User: The target is the Inhibitor I9 domain of subtilisin-like protease CPC735_047380 from Coccidioides posadasii.

Target sequence: SYVVVMNDGLSGLDFESHVKSMAKVQKANALKRDFDNTADGVKFKYNINGWQAYSGKFDNKTIQSILDDPRVNYIEPQRTFR

Starting minibinder: SRQEEFTRAFLHMLRTGDYSEIDRLYNRMTPKEQLLMLANAHLWLMENFPGVDVDGLIRRLREIAGRASESMREFINEFLALIEQNEEAVRQ

Co-folded model of the target and the binder:
Amino acid sequence: SYVVVMNDGLSGLDFESHVKSMAKVQKANALKRDFDNTADGVKFKYNINGWQAYSGKFDNKTIQSILDDPRVNYIEPQRTFR
Amino acid sequence: SRQEEFTRAFLHMLRTGDYSEIDRLYNRMTPKEQLLMLANAHLWLMENFPGVDVDGLIRRLREIAGRASESMREFINEFLALIEQNEEAVRQ
């Protein structure tokens, strides 16, 4: 899983538009791999005093699409442990 | 890793009420690092405990916040806000 952190100052509409676009990209990529997979990848969205981010499961193609959007600040992979 | 250390300290706080370790880690972070670690801890918890009693988790967090330092109350209240923002997804 990943946490995607947006640039400061993004409007709520721009944030929602980006998240929806990436959900569609992930869904399309997942369907190509598995006809029954309808997952859009997005799990949680965050807004803390204008700090905007979202988390989810995204394949490498979708991650590249996310990074291509200039409104994205950075992506952090979630570490697995135990 | 910093994610692992922070998340383990968060889980320790939930289990025992002892927030000393997470308080120390949290207060060494910048505000933006704090938000990222909060989001990472939230994501980890929801993924690894998909059947968690959400109302129980909220009550536990409120109990700890009620006796916590100011910085830990702020952190806990922010975590509670993440649960609220994502209520539908959290309860699935």
């Amino acid at each position: 899983s990943y946490v995607v952190v947006m640039n400061d100052g993004l409007s709520g509409l721009d944030f929602e538009s980006h998240v929806k676009s990436m959900a569609k990209v992930q869904k399309a990529n997942a369907l190509k791999r598995d006809f029954d997979n309808t997952a859009d990848g997005v799990k949680f969205k965050y807004n803390i005093n204008g700090w905007q981010a979202y988390s989810g499961k995204f394949d490498n193609k979708t991650i590249q699409s996310i990074l291509d959007d200039p409104r994205v600040n950075y992506i952090e992979p979630q570490r697995t442990f135990r | 890793s910093r994610q692992e250390e922070f998340t383990r300290a968060f889980l320790h706080m939930l289990r025992t009420g002892d927030y000393s370790e997470i308080d120390r880690l949290y207060n060494r972070m910048t505000p933006k690092e704090q938000l990222l670690m909060l989001a990472n801890a939230h994501l980890w918890l929801m993924e690894n405990f998909p059947g968690v009693d959400v109302d129980g988790l909220i009550r536990r967090l409120r109990e700890i916040a009620g006796r916590a330092s100011e910085s830990m109350r702020e952190f806990i209240n922010e975590f509670l806000a993440l649960i609220e923002q994502n209520e539908e997804a959290v309860r699935q």

Expert: All structures and binding effects here are computed predictions, not experimental measurements.

User: What does p.Asn40Gln do in the binder's helix 3?

Expert: Predicted binding is improved, and this candidate becomes the incumbent. Asn40 only grazes the target's Val3, Glu76 and Gln78, whereas Gln40 hydrogen-bonds to Gln78 through both side chain and backbone. The longer amide probably reaches its partner more easily. That seems to outweigh losses in helix 1, where binder Gln3 gives up hydrogen bonds to target Glu76 and the Pro77 backbone.

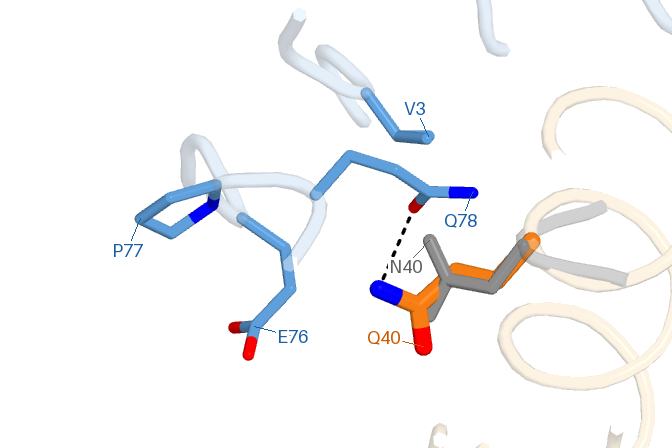
The p.Asn40Gln site, with the old side chain in gray, the new one in orange and target Val3, Glu76, Pro77 and Gln78 in blue. Dashes in these pictures mark polar contacts in a single prediction; the discussion ignores those that don't recur across predictions.

User: What about p.Glu47Gln, farther along that helix?

Expert: Predicted binding is unchanged, so Glu47 stays. Both the acid and the amide hydrogen-bond to the target's Ser1, which suggests that this contact does not depend on a negative charge.

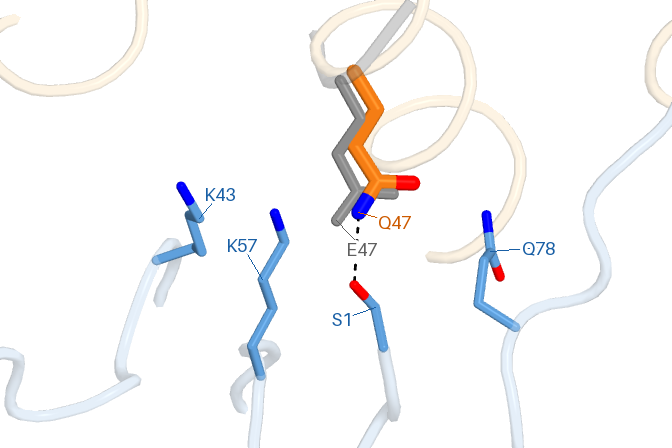
Replacement p.Glu47Gln beside target Ser1, Lys43, Lys57 and Gln78.

User: How does p.Asn86Trp in helix 5 fare?

Expert: Computed binding goes down sharply, and the incumbent stands. Asn86 rests against target Phe44 and hydrogen-bonds to the backbone of target Lys45. Tryptophan touches Phe44 and Tyr46 but loses that bond. Binder His42 also parts from target Tyr46, and binder Ala39 from target Trp51, so the bulky ring may disturb the fit of helix 3 as well.

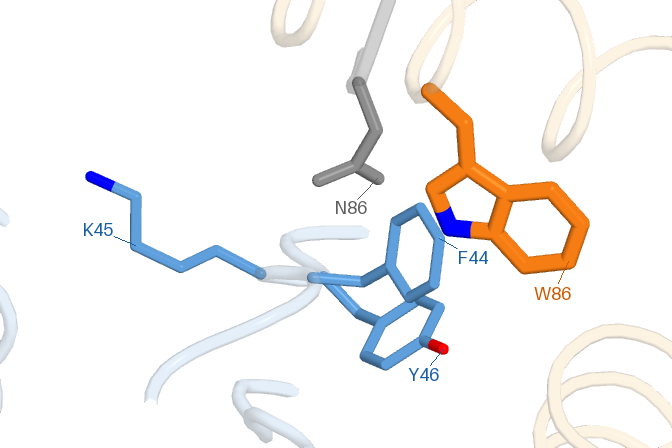
Replacement p.Asn86Trp with target Phe44, Lys45 and Tyr46.

User: And p.Leu43His in helix 3?

Expert: Predicted binding is about the same, and Leu43 is retained. Leucine lies against the target's Phe44, Ser55 and Gln78. Histidine keeps those neighbors, reaches Lys43 and hydrogen-bonds to Ser55. The cost of taking a polar ring out of water may cancel the benefit of the new bond.

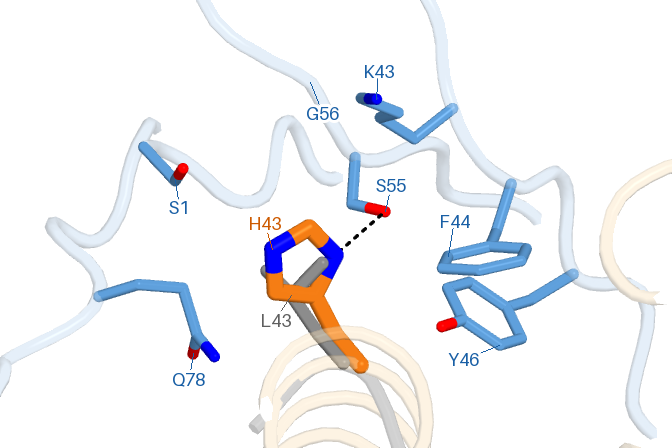
Replacement p.Leu43His among target residues including Lys43, Phe44, Ser55 and Gln78.

User: What happens with p.Met46Phe, a turn along the same helix?

Expert: It is predicted to stabilize the complex and is carried forward with Gln40. Both side chains contact the target's Phe44. A rigid aromatic ring plausibly fits against it better than flexible methionine and gives up less freedom on binding. Binder Gln3 also gains contact with target Phe81.

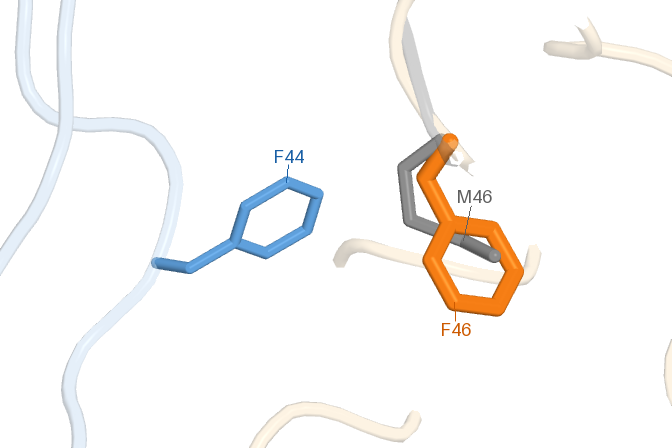
Replacement p.Met46Phe next to target Phe44.

User: What is the effect of p.Glu78Leu in helix 5?

Expert: Computed binding holds level, leaving the incumbent in place. Binder Glu78 only brushes target Ile48 and Asn49, and leucine merely skims Ile48. A hydrophobic side chain probably gains little where it covers so little of the target.

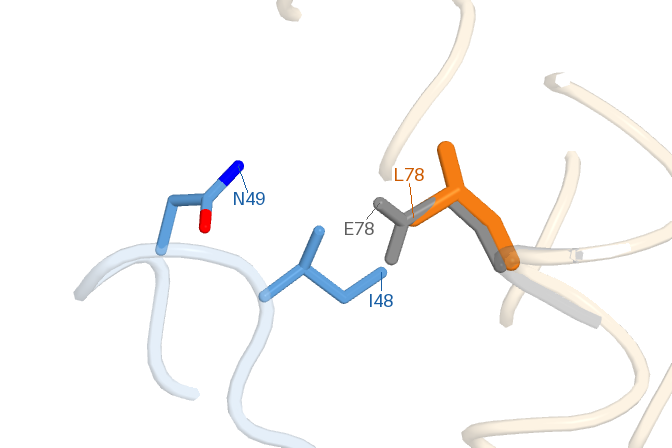
Replacement p.Glu78Leu near target Ile48 and Asn49.

User: How about p.Trp44Tyr in helix 3?

Expert: Predicted binding is unchanged, so the binder keeps Trp44. Either ring sits against target Phe81, and tyrosine adds a hydrogen bond to its backbone. Meanwhile, the bond between binder His42 and target Tyr46 disappears, possibly offsetting the gain.

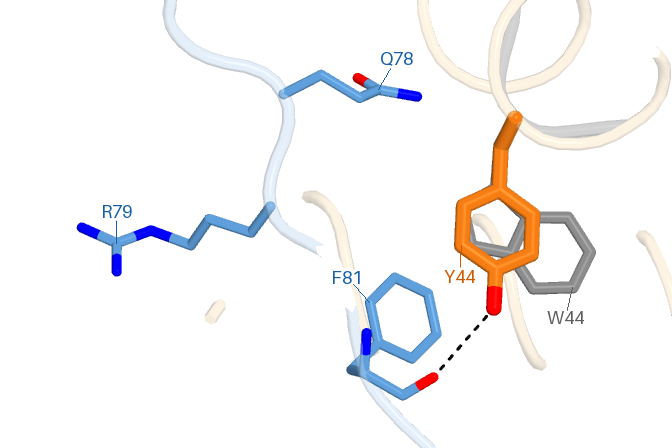
Replacement p.Trp44Tyr with target Gln78, Arg79 and Phe81.

User: What does p.His42Leu do in that helix?

Expert: This candidate is level with the incumbent in predicted binding and is set aside. His42 contacts target Phe44 and Tyr46 and hydrogen-bonds to the latter. Leucine touches both without the bond, so nonpolar contact appears able to make up for it.

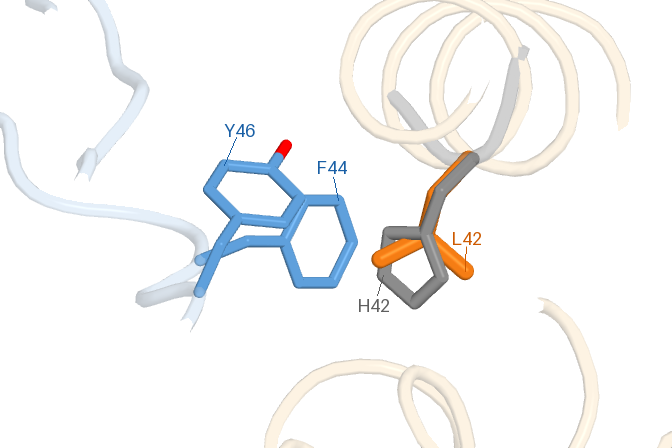
Replacement p.His42Leu beside target Phe44 and Tyr46.

User: And p.Asn86Asp in helix 5?

Expert: Predicted binding is weaker, so Asn86 stays. Aspartate still touches target Phe44 but, like tryptophan, loses the hydrogen bond to the Lys45 backbone. It is nearly the size of asparagine, yet its charged side chain cannot donate a hydrogen bond, which points to the amide's donor group as the likely requirement. Binder Leu82 also loses contact with target Ile48.

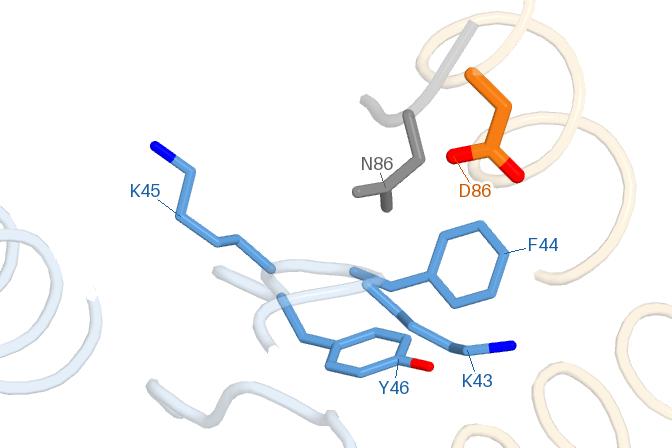
Replacement p.Asn86Asp with target Lys43, Phe44, Lys45 and Tyr46.

User: What comes of p.Gln3His in helix 1?

Expert: There is no appreciable change in computed binding, and Gln3 remains. Glutamine hydrogen-bonds to target Gln78 and the Arg79 backbone while touching Phe81. Histidine leans on Gln78 and Phe81 without those bonds, suggesting that they add little net stability or that the ring's contacts compensate.

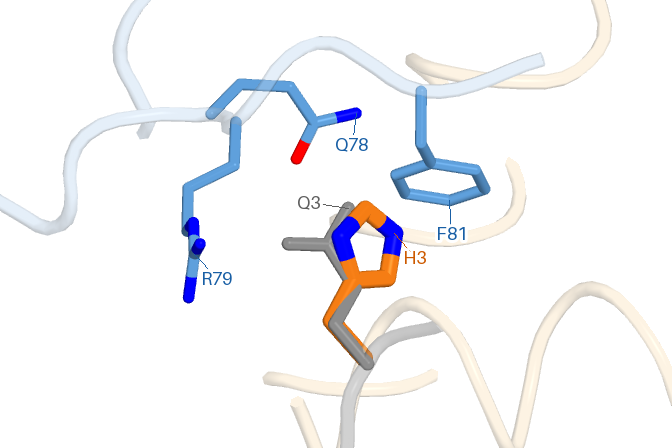
Replacement p.Gln3His near target Gln78, Arg79 and Phe81.

User: How does p.His42Phe in helix 3 compare?

Expert: Predicted binding is slightly stronger, and Phe42 joins Gln40 and Phe46 in the incumbent. Phenylalanine keeps histidine's contacts with target Phe44 and Tyr46, except for the hydrogen bond. Since leucine only breaks even, a larger, flat nonpolar surface may suit these aromatic neighbors a little better.

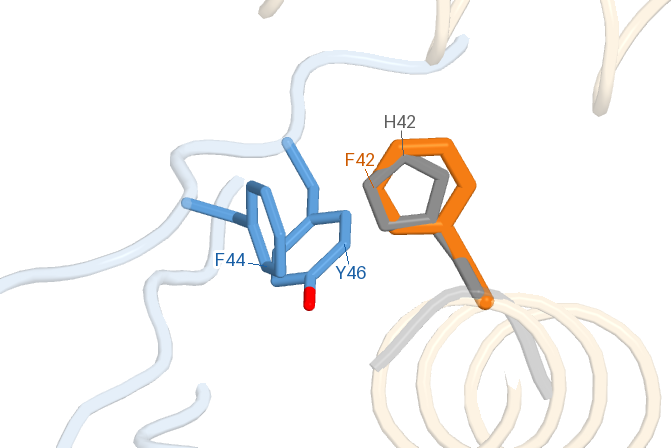
Replacement p.His42Phe with target Phe44 and Tyr46.

User: What about p.Leu35Lys, earlier in helix 3?

Expert: Predicted binding is unchanged, and Leu35 is kept. Both residues lie against target Ile48 and Trp51. Lysine's hydrocarbon stem can probably stand in for leucine while its charged tip stays in water. A new salt bridge elsewhere, from binder Glu47 to target Lys43, brings no evident net benefit.

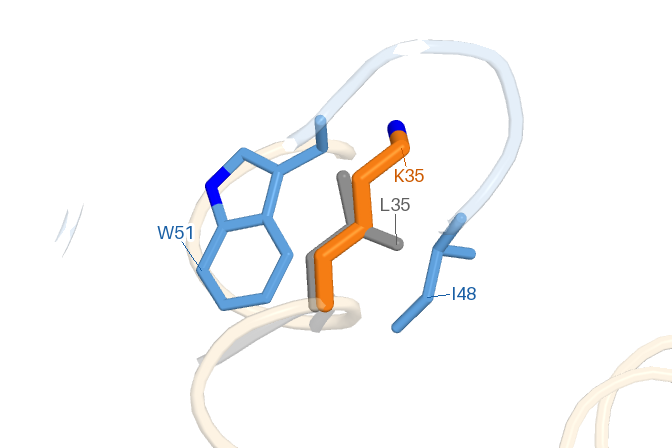
Replacement p.Leu35Lys beside target Ile48 and Trp51.

User: And p.Leu43Gln in the same helix?

Expert: Computed binding stays about where it is, so the incumbent stands. Glutamine keeps leucine's contacts with target Ser55 and Gln78 but loses Phe44, while binder Trp44 gains contact with Gln78. Together with the histidine result, this suggests that the partly polar site accepts varied chemistry.

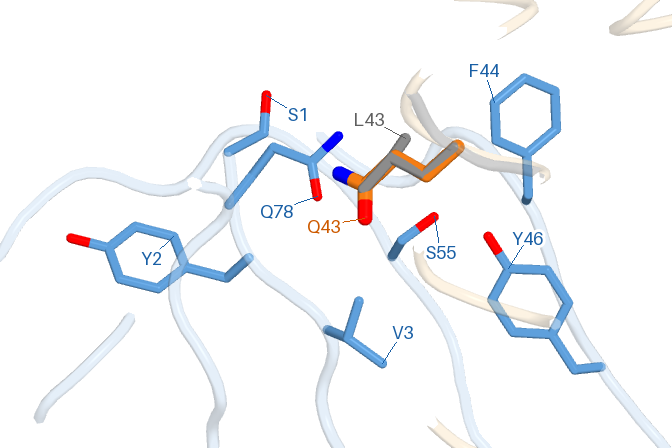
Replacement p.Leu43Gln among target residues including Phe44, Tyr46, Ser55 and Gln78.

User: What does p.Phe42Lys do in helix 3?

Expert: It is predicted to destabilize the complex greatly, and Phe42 stays. Lysine still contacts target Phe44 and Tyr46, but binder Leu38 and Glu78 lose touch with target Ile48, and binder Ala39 with target Trp51. Histidine, leucine and phenylalanine are all accommodated here, so the likely problem is burying a charge that, unlike at position 35, may have no easy route to water.

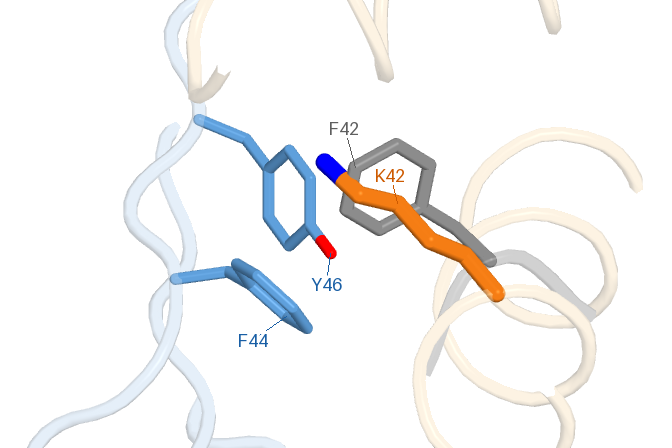
Replacement p.Phe42Lys next to target Phe44 and Tyr46.

User: How does p.Ser1Trp fare in the binder's N-terminal loop?

Expert: Predicted binding is reduced, so serine is retained. Serine touches target Arg79, and tryptophan extends that contact to Glu76. However, binder Arg8 loses its hydrogen bond to the backbone of target Arg82, and binder Leu36 separates from target Tyr74. The large ring may shift the binder, though the local contacts alone do not explain the decline.

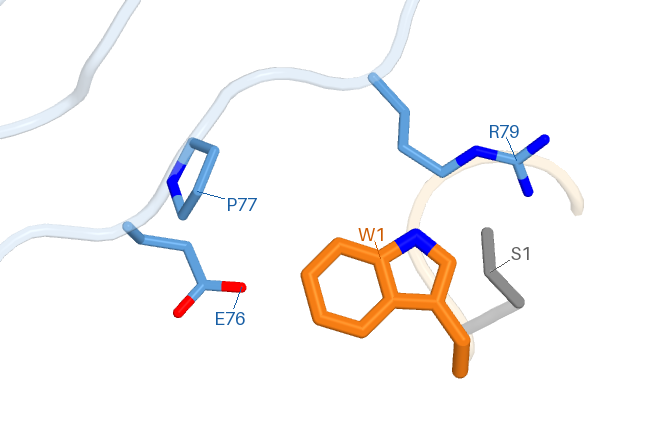
Replacement p.Ser1Trp with target Glu76, Pro77 and Arg79.

User: Which candidate is best overall?

Expert: It is the incumbent carrying p.Asn40Gln + p.His42Phe + p.Met46Phe, all in helix 3. Its predicted binding is far stronger than that of the starting design, and its interface is modelled with confidence.

Final sequence: SRQEEFTRAFLHMLRTGDYSEIDRLYNRMTPKEQLLMLAQAFLWLFENFPGVDVDGLIRRLREIAGRASESMREFINEFLALIEQNEEAVRQ

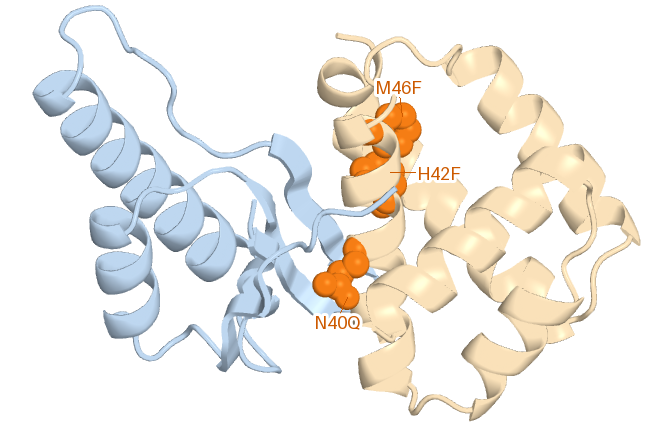
The whole final complex, with the target in pale blue, the binder in pale orange and the side chains of p.Asn40Gln + p.His42Phe + p.Met46Phe as orange spheres.

User: What does this target want from a binder?

Expert: The predictions favor nonpolar cover for the target's strand residues Phe44, Tyr46, Ile48 and Trp51, supplied by helices 3 and 5. Phenylalanine is preferred at binder position 46 and, by a small margin, at 42. Binder Leu35, Ala39 and Leu82 extend that cover, while helix 1 and an aromatic residue at 44 meet target Phe81.

They also favor well-placed amides on the binder: glutamine at 40, facing target Gln78, and asparagine at 86, bonding to the backbone of target Lys45. Binder positions 3, 35, 43, 44, 47 and 78 tolerate the replacements tried without gaining from them, even when a hydrogen bond is added. The choices to avoid, according to the predictions, are lysine at 42, tryptophan or aspartate at 86, and tryptophan at the binder's N-terminus.